Researcher: The target is a WGR domain-containing protein from Chloroflexota, possibly just one domain of it: MHTFVNHTGSRAGRRYAVWLQQDLFGQWTLVRFYGSARREPVLRSQVVRSRKEGERLMRQIVRLRLRHGYVEIGDVRK

The starting binder is a nanobody, numbered sequentially along its chain: QVQLQESGGGLVQAGGSLRLSCAASRSSSTIISSNWYRQPPGMQRELVATITHNGRTEYADSVKGRFTISRDRARNTVYLQMNSLKPEDTGVYYCNAERISALTFELHDYWGQGTQVTVSS

Folding the sequences together gives this model.
């Protein structure tokens, strides 16, 4: 799981998490979870064709979060 | 913590119908999936149906076409509609939810206490 926080400008206090997990029937899903103290959190997920496709999409999301001023706060590299 | 409470179990004749309910104590905005399991007498607990936060559903082969999982977000309740019931559907039915904590970003599983379903021939 990659977790992020944003401290910049109007985005201050925003949090973001992205990860891959298998559902209970074995399908790979990319899950995104985000919000702030002022807003109800948002949960989004999508089925991906393979673990490899999910990892590629997750890397793209991580790059975008960093570009938008997010800082990673819970580096869980296996 | 999330508390899950099942209801709607009971005794029914084969071919009959029941609707199980699972009320959750927290908003579905942090629930990744809601699931029904069953434990037949003397057997291991088995997955029956799942509904994801975005409404995708999956079923065990043994219940496809007979059981339907659904959700009422306003009431924080998940249902299992069981039609064309068979004696082999007899067991304790458990509600389960996978949730992400908005405070810690940790993943947790929650279980109800179970409700008995008995299908007589």
């Amino acid at each position: 799981m990659h977790t992020f926080v944003n401290h910049t400008g109007s985005r201050a206090g925003r949090r973001y998490a992205v990860w891959l997990q298998q559902d209970l029937f074995g399908q790979w899903t990319l899950v995104r979870f985000y919000g702030s103290a002022r807003r109800e959190p948002v949960l989004r997920s999508q089925v991906v064709r393979s673990r490899k496709e999910g990892e590629r999409l997750m890397r793209q999301i991580v790059r975008l979060r960093l570009r938008h001023g997010y800082v990673e706060i819970g580096d869980v590299r296996k | 913590q999330v508390q899950l409470q099942e209801s709607g179990g009971g005794l029914v004749q084969a071919g009959g119908s029941l609707r199980l309910s699972c009320a959750a104590s927290r908003s579905s905005s942090t629930i990744i999936s809601s699931n029904w399991y069953r434990q037949p007498p003397g057997m291991q607990r088995e997955l029956v149906a799942t509904i994801t936060h975005n409404g995708r559903t999956e079923y065990a082969d043994s219940v496809k076409g007979r059981f339907t999982i659904s959700r009422d977000r306003a009431r924080n309740t998940v249902y299992l509609q069981m039609n064309s019931l068979k004696p082999e559907d007899t067991g304790v039915y458990y509600c389960n939810a996978e949730r992400i904590s908005a405070l810690t970003f940790e993943l947790h599983d929650y279980w109800g206490q179970g409700t008995q379903v008995t299908v007589s021939s």

Where does it sit?

Modeller: All structures and binding effects here are computed, not measured. The nanobody covers target strands bearing W19, Q21, D23, F33 and L43, and reaches loop residues L24, F25 and E40. Each trial modifies the best design so far, the parent sequence.

Researcher: What does I32A/T50I do to affinity?

Modeller: It sharply reduces predicted affinity. Binder I32 in CDR1 rests against target W19 and L43, and T50 in CDR2 against target F25. The variant has no reliable placement. Alanine may leave a hydrophobic gap, but either substitution could be responsible.

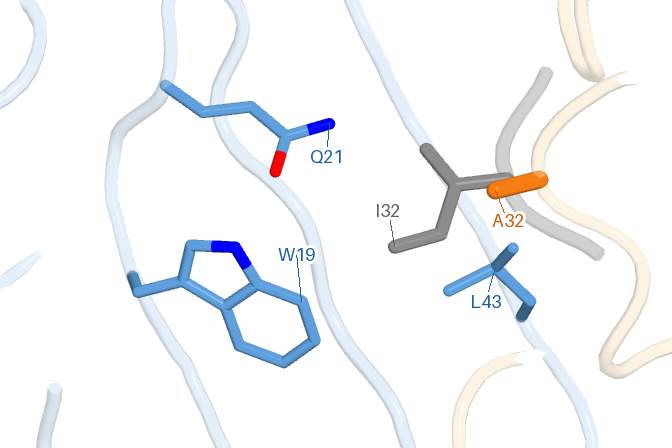
I32A beside target W19, Q21 and L43, with the old side chain gray, the new one orange and target residues blue. Dashes in these pictures mark polar contacts in a single prediction; only those that persist from model to model count as bonds in the text.

Researcher: Is I32T/R56K an upgrade?

Modeller: No, a large predicted downgrade. Threonine makes position 32 smaller and more polar, while lysine replaces a CDR2 arginine that pairs with target D23 and touches V47. Without a dependable pose, I cannot say which contacts suffer.

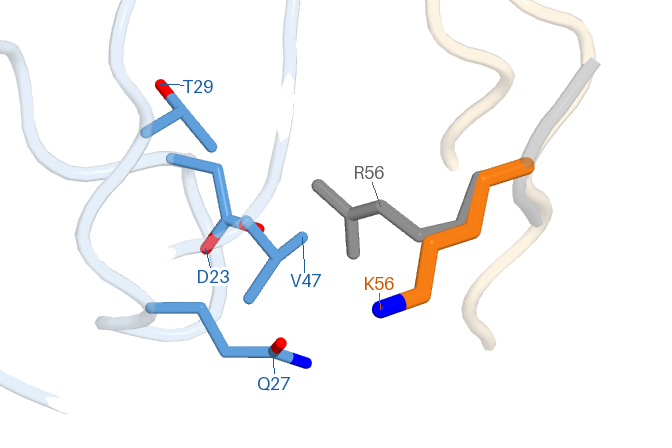
R56K laid onto the parent's pose, near target D23, Q27, T29 and V47.

Researcher: Rate E58Y/F105D: helps, hurts, or neutral?

Modeller: Hurts badly in the prediction, leaving no convincing pose. Binder E58 touches target F25, while F105 in CDR3 nestles among target T3, R15, Y16, A17 and F33. A small, charged aspartate probably suits that patch poorly, though its effect is not isolated.

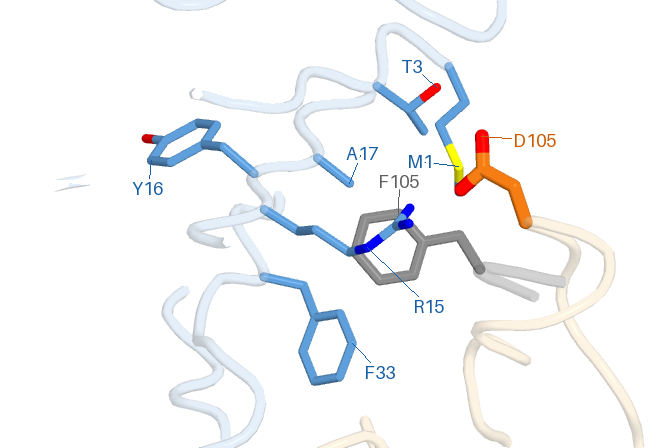
F105D laid onto the parent's pose, among target T3, R15, Y16, A17 and F33.

Researcher: How does I100P/F105Y affect affinity?

Modeller: It lowers predicted affinity. Binder I100 in CDR3 lies against target W19 and F33. Proline could distort that loop, and tyrosine adds a hydroxyl to accommodate, but the variant's placement is too uncertain to explain the result.

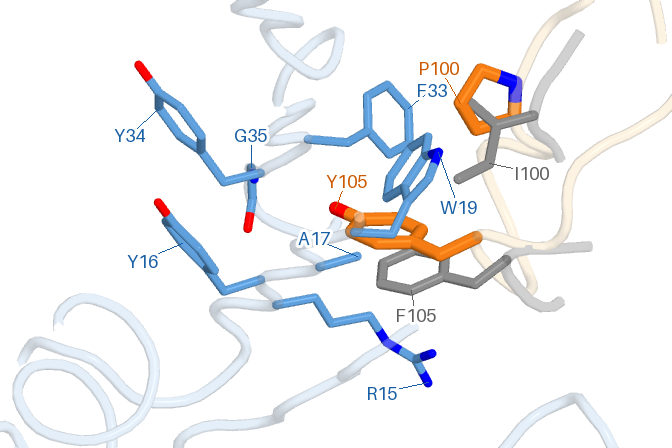
I100P/F105Y with target R15, W19, F33 and G35.

Researcher: Would N54H/Y59F be an upgrade?

Modeller: No, more of a predicted sidegrade, so the parent sequence stays. In CDR2, H54 hydrogen-bonds to target S45, which asparagine only grazes. However, binder H53 loses its hold on target R44 and S45, perhaps cancelling the gain. Either ring at 59 just brushes target F25.

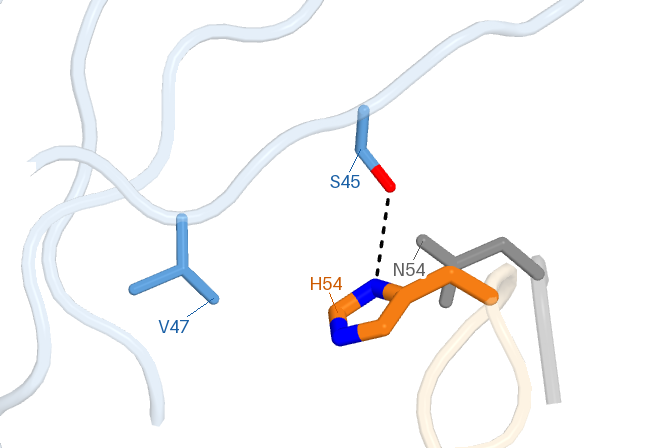
N54H near target S45 and V47.

Researcher: Does N54D/F105Y help, hurt, or neither?

Modeller: It helps predicted binding and becomes the parent sequence. Binder Y105 keeps the ring's packing and adds hydrogen bonds to the target backbone at R15 and G35. D54, like asparagine, hardly reaches target S45. The hydroxyl is a plausible cause, although this pair cannot establish that.

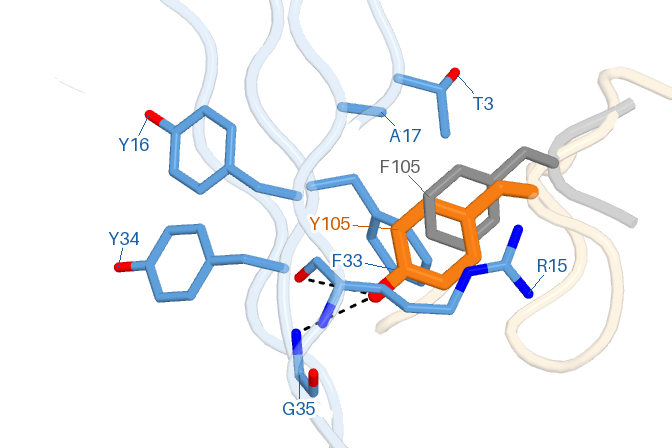
F105Y among target T3, R15, F33 and G35.

Researcher: What happens to affinity with I32F/Y105G?

Modeller: It is predicted to fall steeply, and no trustworthy pose emerges. Glycine removes the ring and hydroxyl at binder 105, while phenylalanine may crowd target W19 and L43. Either could do the damage.

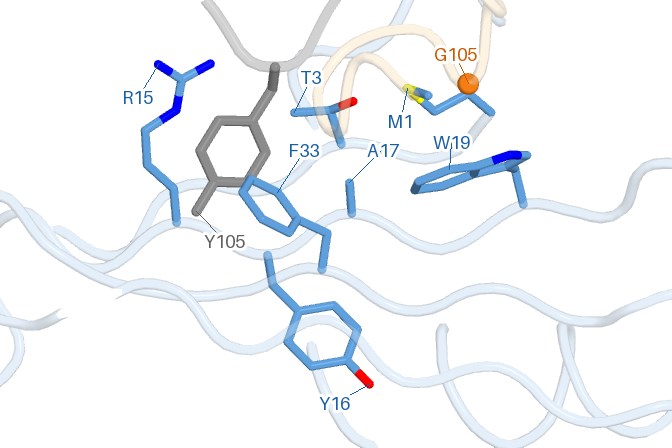
Y105G laid onto the parent's pose, near target T3, R15, Y16 and F33.

Researcher: Is E58K/A102K an upgrade?

Modeller: Yes, a predicted upgrade, and both carry forward. In CDR3, A102 touches target F33, whereas K102 forms a salt bridge with target E40 and lies against P41. Binder K58 retains contact with target F25, adding a salt bridge to D23 and a hydrogen bond to Q27. Matching these acidic sites apparently outweighs lost hydrogen bonds, including binder S29 to target E40 and binder Y105 to target R15.

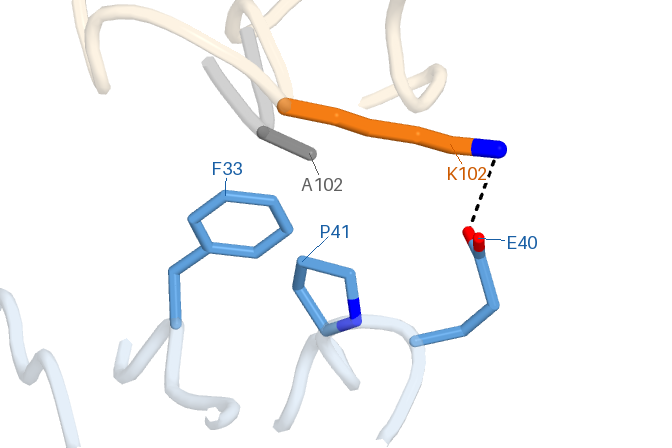
A102K beside target F33, E40 and P41.

Researcher: How do you rate Y105F alone?

Modeller: It hurts predicted binding. The ring still packs, but its hydrogen bond to the target's G35 backbone disappears. Binder K102 also loses target E40, and binder T104 its backbone bond to target R15. The hydroxyl may therefore help position the surrounding loop.

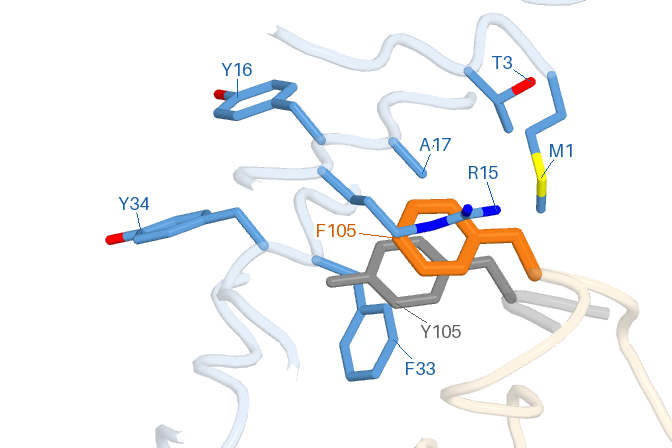
Y105F among target T3, R15, Y16, A17 and F33.

Researcher: What does E98Q do to affinity?

Modeller: It raises predicted affinity and joins the parent sequence. Both side chains at this CDR3 position hydrogen-bond to target Q21, and binder R56 now also meets target F25. A neutral amide may cost less to shield from water than a carboxylate lacking a charged partner on the target.

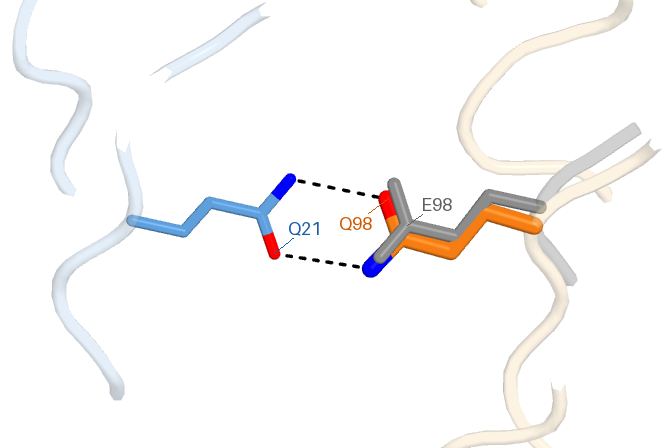
E98Q beside target Q21.

Researcher: Does K58T/Y105F count as an upgrade?

Modeller: No, a major downgrade in the modelling. Binder T58 still touches target F25 but lacks the positive charge, and F105 cannot bond to target G35. Binder T50 and R56 also lose packing against target L24 and F25, respectively. Threonine's share is unclear.

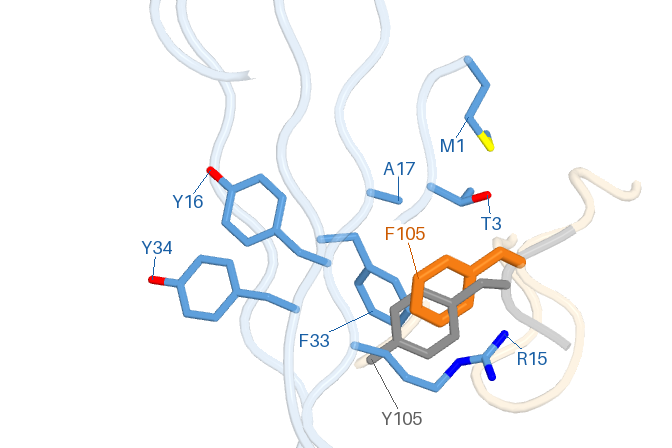
Y105F with target T3, R15, A17 and F33.

Researcher: Rate T30E/Y105F.

Modeller: It hurts greatly, by prediction. Binder T30 in CDR1 sits against target F33 and L43, whereas glutamate only skims F33 and P41. A charge probably fits that nonpolar surface poorly, but the bond to target G35 is missing too.

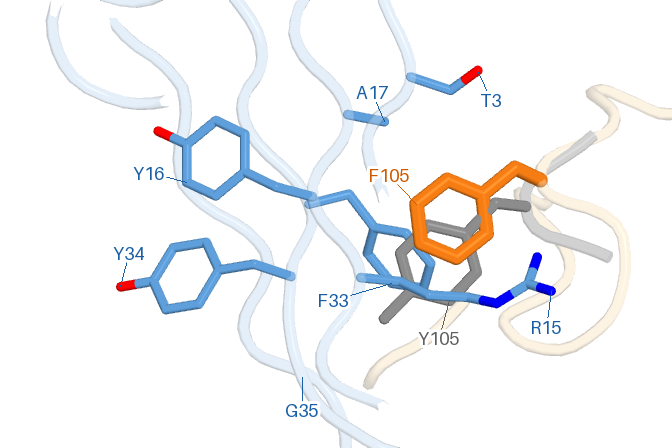
Y105F near target R15, F33, Y34 and G35.

Researcher: How does affinity respond to Y105E/L107M?

Modeller: Predicted affinity drops heavily, with no settled pose. Glutamate replaces the well-packed tyrosine, and flexible methionine replaces a CDR3 leucine lying against target M1 and W19. I suspect the lost ring, without being able to separate the two.

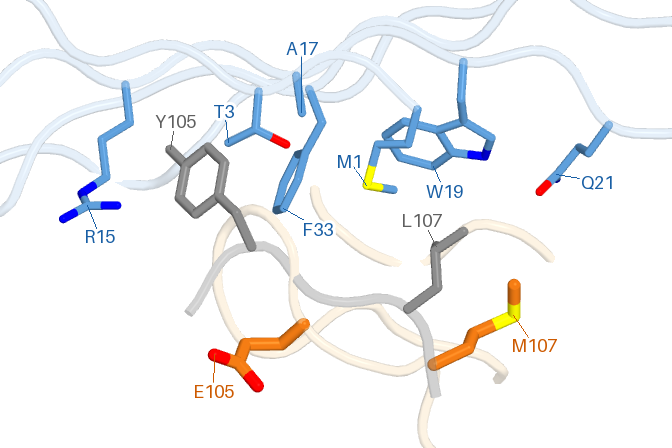
Y105E/L107M with target M1, R15, W19 and F33.

Researcher: Is Y105F alone an upgrade now that the parent sequence has Q98?

Modeller: No, a large predicted downgrade. The ring stays in its patch, but the bond to target G35 goes again, along with binder K102's salt bridge and T104's backbone bond. That supports a role for the hydroxyl in both backgrounds.

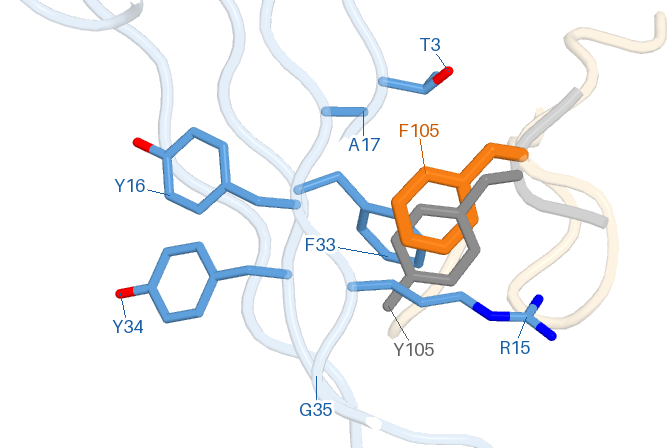
Y105F beside target R15, Y16, F33 and G35.

Researcher: Y105F/L107I: helps, hurts, or neutral?

Modeller: Hurts predicted binding severely. Binder I107 preserves leucine's contacts with target M1 and W19, while F105 loses target Y16 and the G35 bond. Removing the hydroxyl could account for this alone, so it says little about isoleucine.

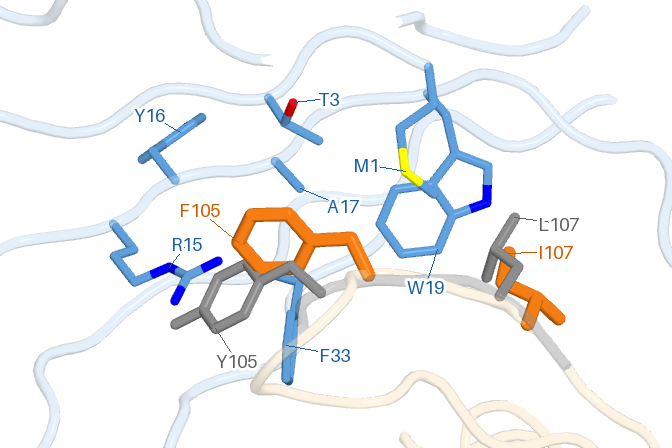
Y105F/L107I with target M1, W19, F33 and G35.

Researcher: What does Q98I do to affinity?

Modeller: It greatly reduces computed affinity. Binder Q98 hydrogen-bonds to target Q21, whereas isoleucine finds no lasting contact. With no polar group, it presumably leaves that target amide short of a partner.

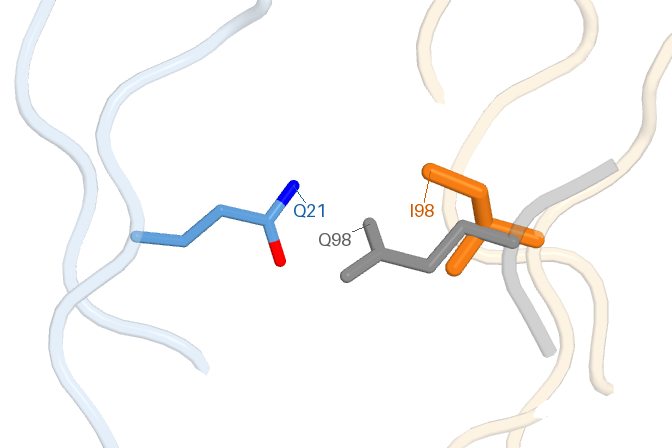
Q98I beside target Q21.

Researcher: Is T30E/Q98L an upgrade?

Modeller: No, a steep predicted downgrade. Binder E30 gives up threonine's packing against target F33 and L43, and L98 merely brushes target Q21. Binder R56 loses its salt bridge to target D23, although K58 gains one. Both substitutions plausibly contribute.

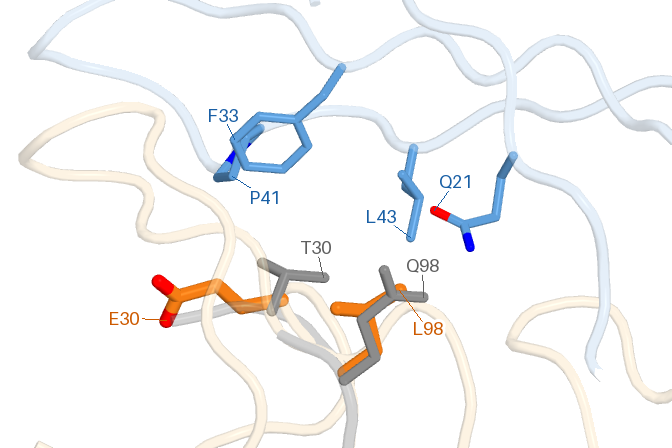
T30E/Q98L with target Q21, F33, P41 and L43.

Researcher: How would you rate S34T?

Modeller: It hurts in the prediction. Neither side chain at this CDR1 position steadily touches the target. Packing changes elsewhere, with binder T30 leaving target L43 and framework L47 gaining target F25, but direct contacts do not explain the loss.

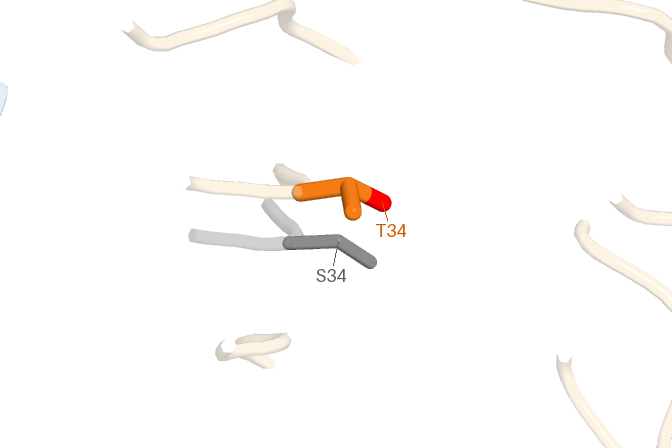
S34T, with no target residue close enough to be drawn.

Researcher: What happens to affinity with I32Q/T52G?

Modeller: It is expected to fall sharply. Binder Q32 keeps target L43 but trades W19 packing for a hydrogen bond to Q21. In CDR2, G52 loses a faint contact with target F25, and the pose shifts. Lost hydrophobic contact or a looser loop could be responsible.

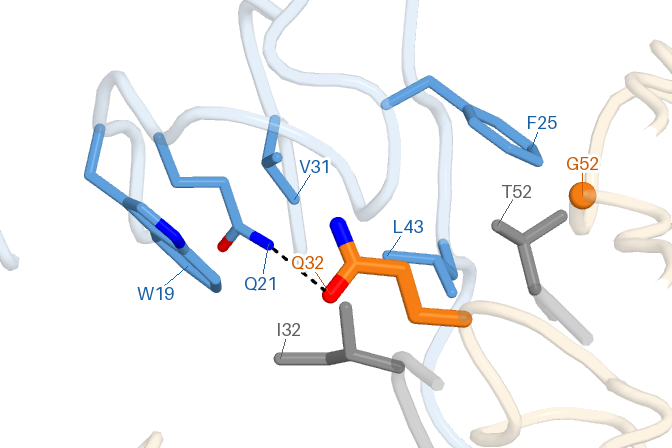
I32Q/T52G near target W19, Q21, F25 and L43.

Researcher: Which design comes out best overall?

Modeller: The one carrying N54D/E58K/E98Q/A102K/F105Y. It is predicted to be far better than the start, with moderate confidence in its interface: QVQLQESGGGLVQAGGSLRLSCAASRSSSTIISSNWYRQPPGMQRELVATITHDGRTKYADSVKGRFTISRDRARNTVYLQMNSLKPEDTGVYYCNAQRISKLTYELHDYWGQGTQVTVSS

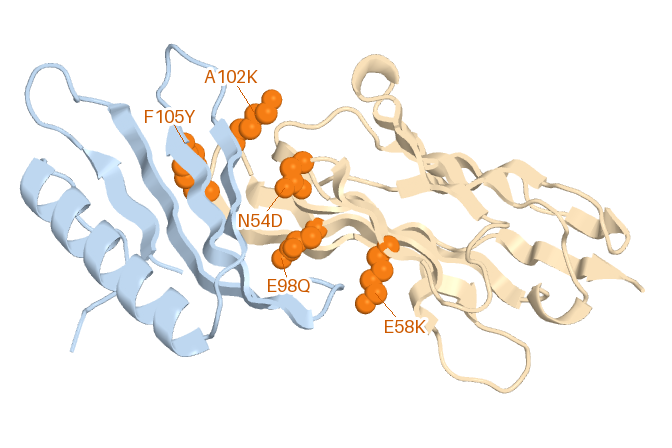
The final complex, with the target pale blue, the binder pale orange and side chains that differ from the start as orange spheres.

Researcher: What does this target want from a binder?

Modeller: The predictions most clearly favor tyrosine at binder 105, packing beside target F33 and bonding to the G35 backbone, and glutamine at 98, a neutral partner for target Q21. Single substitutions support both.

They also favor lysines at 58 and 102, though these arrive together. In the final model, binder K102 pairs with target E40 and binder R56 with target D23, while K58 retains only its packing against target F25. Binder D54 has no demonstrated benefit of its own.

Binder T30, I32, I100 and L107 cover the hydrophobic surface around target W19, F33 and L43. Binder N35, L47 and T50 meet the target's L24–F25 loop, and binder H53 bonds to target S45. The predictions favor keeping that packing, with branched nonpolar side chains at 32, 100 and 107, although those positions change only in paired substitutions.

They argue against removing the hydroxyl or ring at binder 105, putting an aliphatic side chain at 98 or threonine at 34 and, less certainly, placing glutamate at 30.